Mutating a nanobody against a Cyanovirin-N domain

The target is a Cyanovirin-N domain-containing protein from Aspergillus.

Target sequence: MSFSQSSFNITLENRGGKIFLSCEAESESGNVRYTEIELDEKIGNNGGFFGPGSNFTQTARNVQLEFDGHVPCLKAEFQMSSGNYRDRMESINLDEYIGNDNGNLVWNV

Starting nanobody, numbered sequentially along the chain: QVQLQESGGGLVQAGSSLRLACAATGSTSSIYSMGWYRQAPGKQRGMVAIIRTDGSTAYADSVKGRFTISRDNAKNTVYLQMNSLKPEDTATYYCHALSIRISFSGSGGGQYWGQGTQVTVSS

All structures and binding changes here are computed predictions, not laboratory observations.

What does R101→A do in the binder's CDR3 loop, where the arginine hydrogen-bonds to target Q64 and forms a salt bridge with E66?

Prediction: Computed binding goes down sharply, and no reliable complex emerges. Alanine can make neither bond, so these polar contacts probably matter.

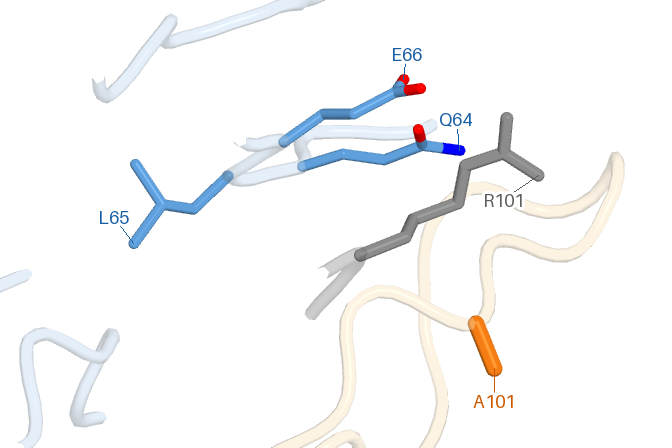
R101→A overlaid on the parent pose near target Q64, L65 and E66, with the old side chain gray, the new orange and the target blue. Each close-up shows one of several predicted models, with close polar atoms joined by dashes; the text goes by what most predictions agree on, which may be fewer bonds.

Binder I50, in CDR2, rests against target F8, N9 and E24. How does I50→K fare?

Prediction: It greatly underperforms in silico, leaving the binder's placement uncertain. Although target E24 offers an opposite charge, burying lysine beside F8 may cost too much.

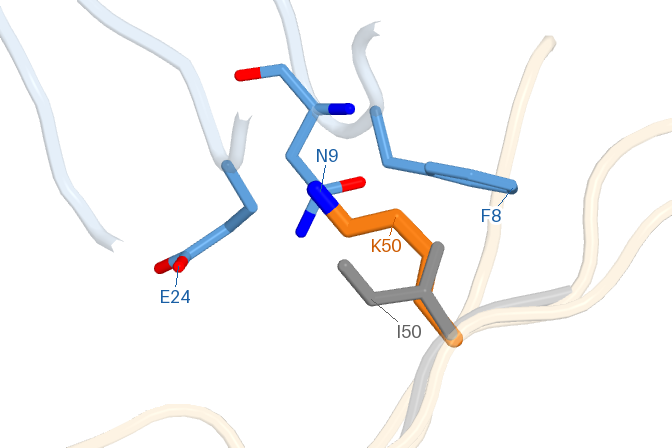
I50→K on the parent pose, beside target F8, N9 and E24.

What about I102→Y in CDR3, where isoleucine touches target T11 and L65 and pairs backbones with L65?

Prediction: The variant is a far poorer predicted binder, with no dependable pose. A bulky ring may keep the backbones from pairing.

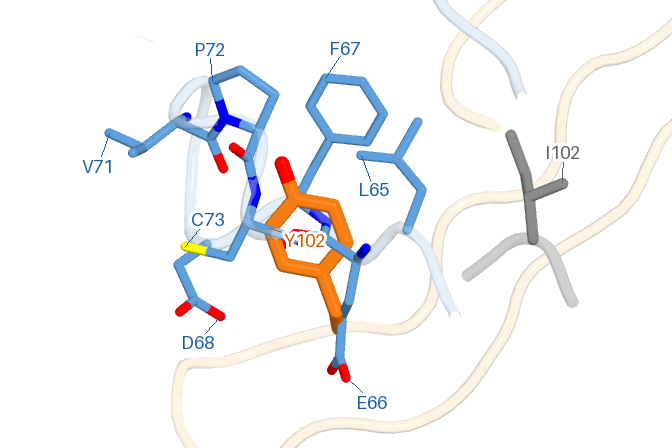
I102→Y on the parent pose, near target L65, F67 and C73.

In CDR1, Y32 touches target F67 and hydrogen-bonds to the I10 backbone, while binder S33 bonds to target N9. What follows from Y32→F with S33→P?

Prediction: The pair is predicted to be very damaging, and its contacts are unresolved. Both hydroxyls disappear and proline constrains the backbone, but neither mutation can be blamed alone.

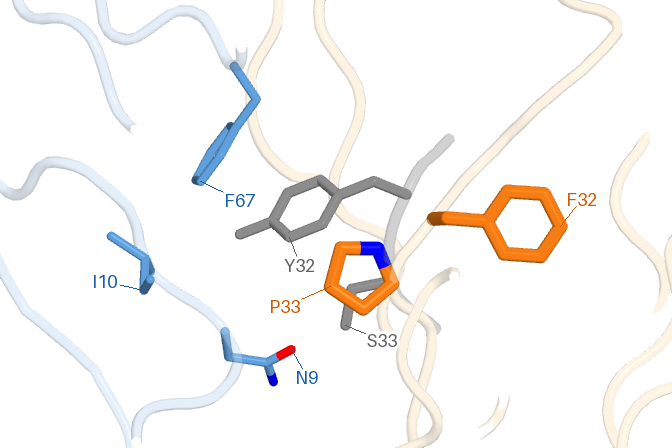
Y32→F and S33→P on the parent pose, with target N9, I10 and F67.

Q111 in CDR3 only grazes target T11, L12 and E13. What is the effect of Q111→F?

Prediction: Computed binding falls steeply, and the binder finds no convincing position. A nonpolar ring may suit this largely polar stretch of strand poorly.

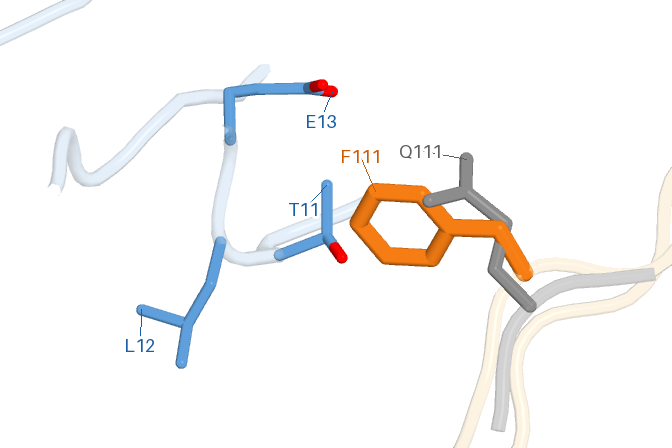
Q111→F on the parent pose, beside target T11, L12 and E13.

How does the binder respond to S33→L, which replaces the serine bonded to target N9?

Prediction: The mutation is predicted to be severely harmful, giving no trustworthy structure. Leucine lacks the hydroxyl and probably crowds a site suited to something small.

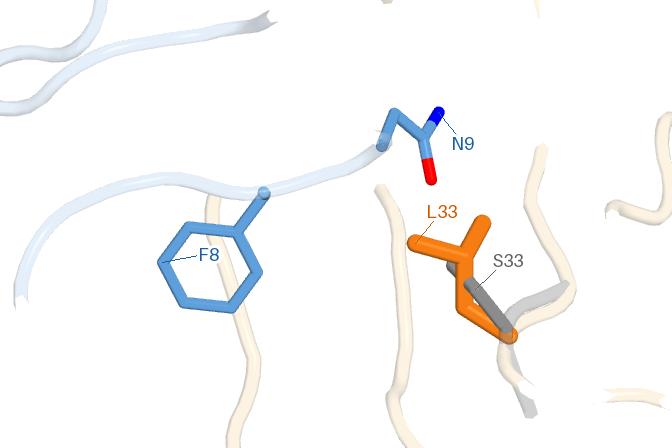
S33→L on the parent pose, near target F8 and N9.

What does Q111→R do at the binder's light contact with target T11, L12 and E13?

Prediction: It outperforms in silico and becomes the parent sequence. Arginine hydrogen-bonds to the target's L12 backbone, although binder R101 stops packing against target E66. A long hydrogen-bond donor seems to supply what glutamine and phenylalanine do not.

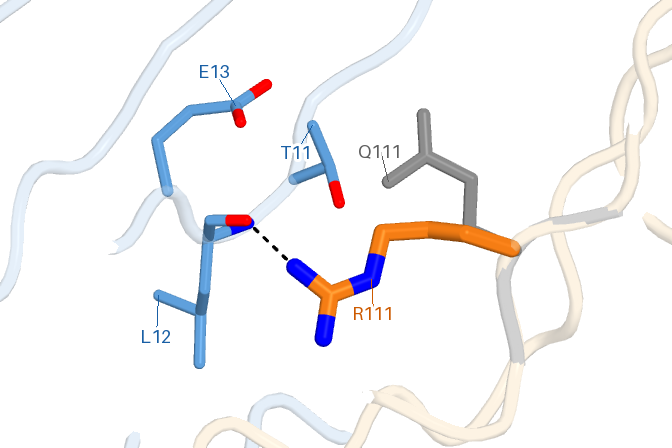
Q111→R with target T11, L12 and E13.

Binder I50 meets target F8, N9 and E24, and binder I102 meets target T11 and L65. What comes of combining I50→R and I102→H?

Prediction: The variant underperforms badly in silico, without a credible pose. Both sites trade hydrophobic packing for polarity, and either could be responsible.

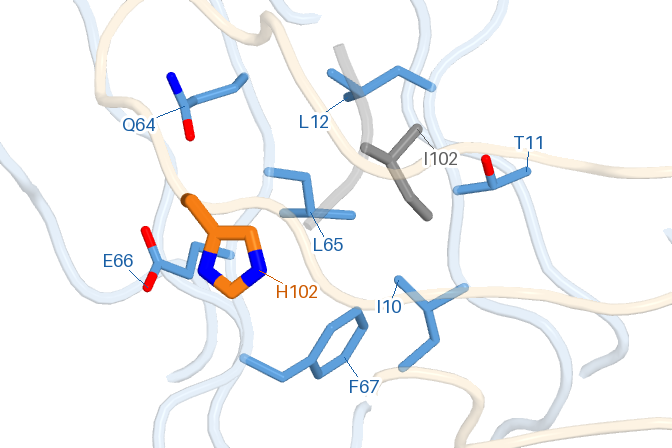
I102→H on the parent pose, near target T11, L65 and F67.

What if I50→D puts an acid on the binder opposite target F8, N9 and E24?

Prediction: Computed binding goes far down, and the interface is uncertain. Target E24 may repel aspartate, but lysine's similar result suggests a broader need for an uncharged, hydrophobic side chain.

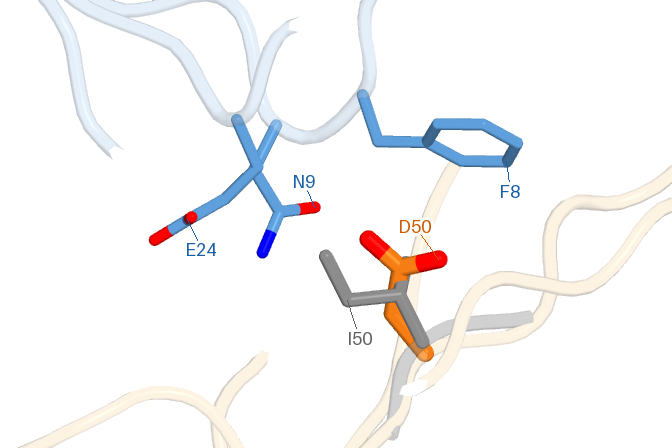
I50→D on the parent pose, facing target F8, N9 and E24.

R52 in CDR2 lies against target F8 and hydrogen-bonds to the S7 backbone. How does R52→K compare?

Prediction: It is predicted to be helpful and joins the parent sequence. Lysine keeps both contacts. Elsewhere, binder R111 gains a hydrogen bond to target T11, and binder I100 and R101 settle against target F67 and E66. The slimmer tip may let the binder seat more closely.

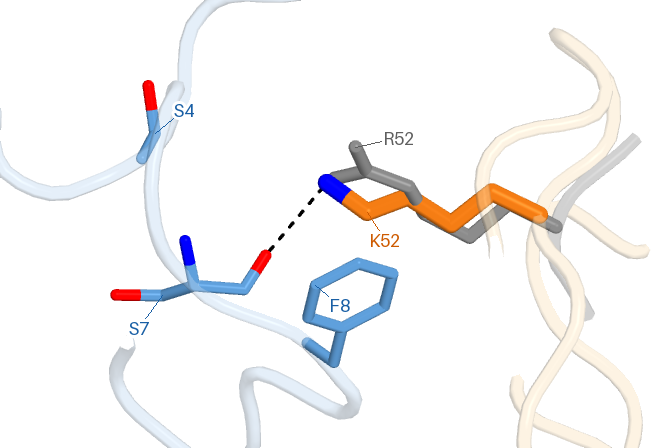
R52→K with target S4, S7 and F8.

Binder Y32 contacts target F67 and the I10 backbone, while T53 in CDR2 has no consistent partner. What do Y32→L and T53→D do together?

Prediction: They give a better predicted binder, the new parent sequence. Leucine keeps the F67 contact but loses the I10 bond, and some CDR3 packing is also lost. Binder D53 hydrogen-bonds to target H70, which binder D54 now touches too. Engaging that histidine may outweigh the losses, though the trial isolates neither mutation.

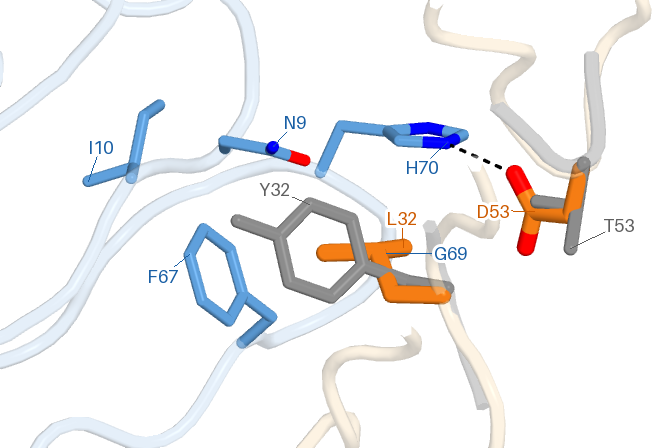
Y32→L and T53→D with target I10, F67 and H70.

A58 in CDR2 touches target F8 and V32, and binder R111 hydrogen-bonds to target T11 and L12. What happens with A58→M plus R111→Y?

Prediction: The combination is predicted to be highly damaging. Methionine adds contact with target E24, but tyrosine merely rests on T11, and binder D61 and K64 lose their hydrogen bonds to target N31. Added packing apparently cannot replace the polar bonds, though each mutation's share is unknown.

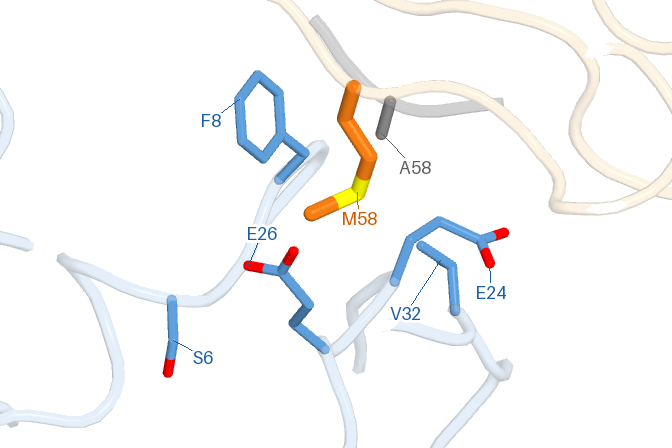
A58→M with target F8, E24 and V32.

Binder D54 leans on target H70, and I100 in CDR3 pairs backbones with target F67. How do D54→F and I100→W fare?

Prediction: Computed binding goes down heavily. Both contacts persist and tryptophan adds packing against target E66, so the contacts do not explain the drop.

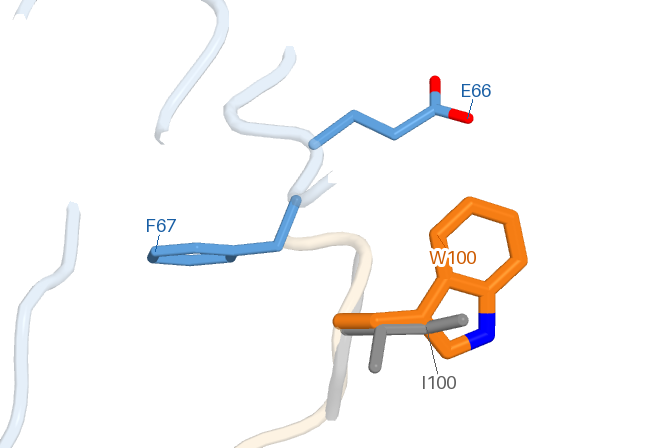
I100→W with target E66 and F67.

What does L98→F change in CDR3, where leucine sits against target N9 and T11?

Prediction: The result is a much poorer predicted binder that cannot be placed reliably. The rigid ring may be too large for this spot.

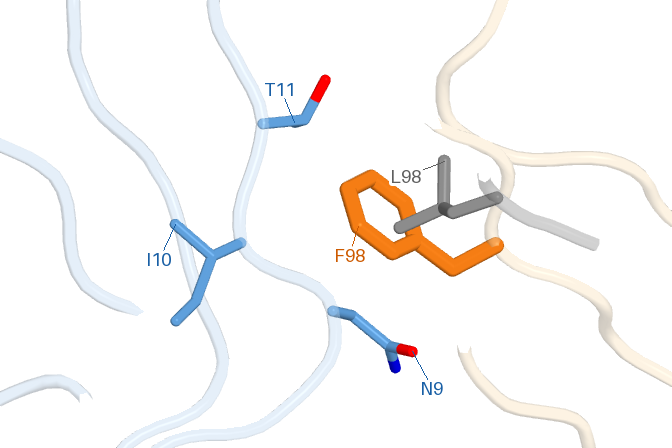
L98→F with target N9, I10 and T11.

Binder L32 touches target F67. What is the effect of L32→F?

Prediction: It underperforms by a wide margin in silico. The ring keeps F67 and reaches target H70, whose packing shifts from binder D54 to D53. It may disturb the fit around that histidine, but the contacts give no clear cause.

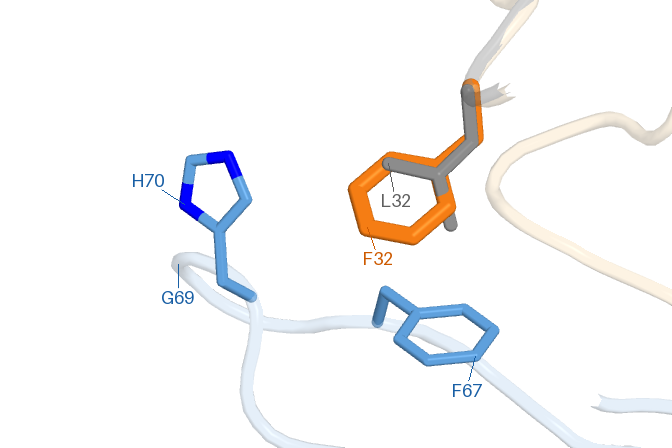
L32→F with target F67, G69 and H70.

T57 in CDR2 just brushes target F8. What does T57→V do?

Prediction: It is predicted to be harmless, with no real gain, so the parent sequence stays. Valine is similar in shape and equally peripheral, which probably explains the tolerance, although binder D61 loses its hydrogen bond to target N31.

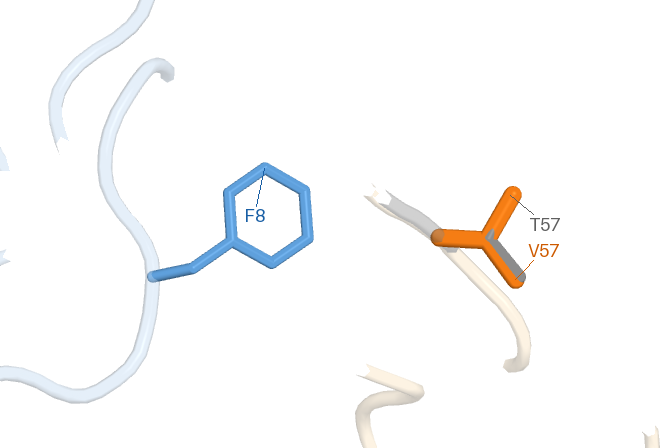
T57→V beside target F8.

Binder A58 contacts target F8 and V32, and binder L98 contacts target N9 and T11. What results from A58→G with L98→I?

Prediction: Together they are predicted to be very harmful. Glycine scarcely reaches its neighbors, isoleucine loses T11, and binder R111 releases the target's L12 backbone. New hydrogen bonds elsewhere seem not to offset these losses, and either mutation could drive the decline.

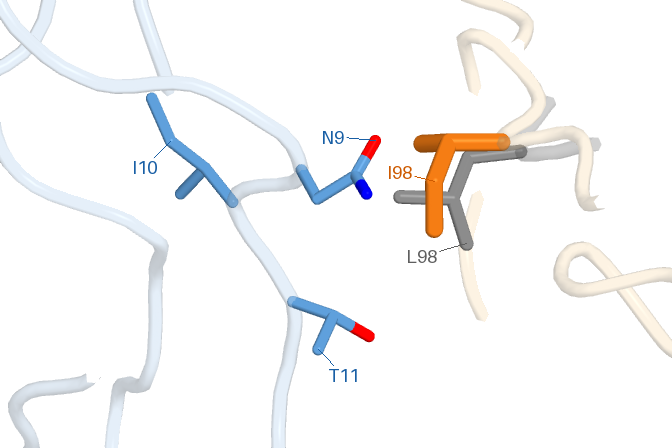
L98→I with target N9, I10 and T11.

The best design overall carries Y32→L, R52→K, T53→D and Q111→R. It is a far better predicted binder than the start, with a confidently modelled interface.

Final sequence: QVQLQESGGGLVQAGSSLRLACAATGSTSSILSMGWYRQAPGKQRGMVAIIKDDGSTAYADSVKGRFTISRDNAKNTVYLQMNSLKPEDTATYYCHALSIRISFSGSGGGRYWGQGTQVTVSS

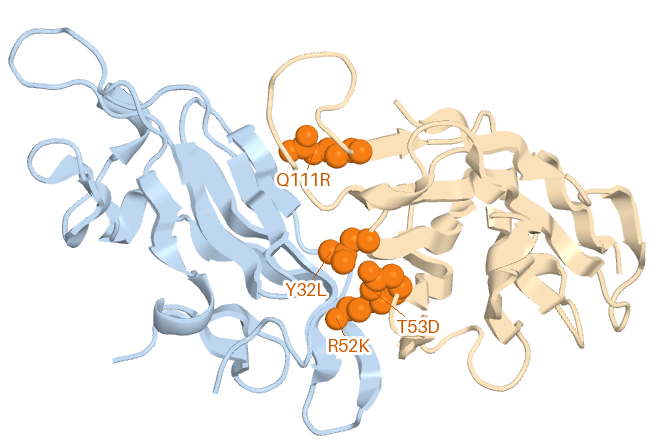
The final complex, with the target pale blue, the binder pale orange and the mutated side chains as orange spheres.

What does this target want from a binder?

Around target F8 and N9, the predictions favor compact hydrophobic side chains at binder I50, A58 and L98, with S33 and framework Y37 hydrogen-bonding to target N9. In CDR3, they favor I100 and I102 pairing backbones with target F67 and L65, and a positive R101 opposite target E66. They also favor long donors, binder K52 for the target's S7 backbone and binder R111 for target T11 and L12, along with the combination of aliphatic L32 and acidic D53 facing target F67 and H70.

The predictions argue against charge at binder position 50, bulk at 33, shortening 101, and aromatic replacements at 32, 98, 102 or 111. Extra contact from a larger side chain is no assurance of better computed binding.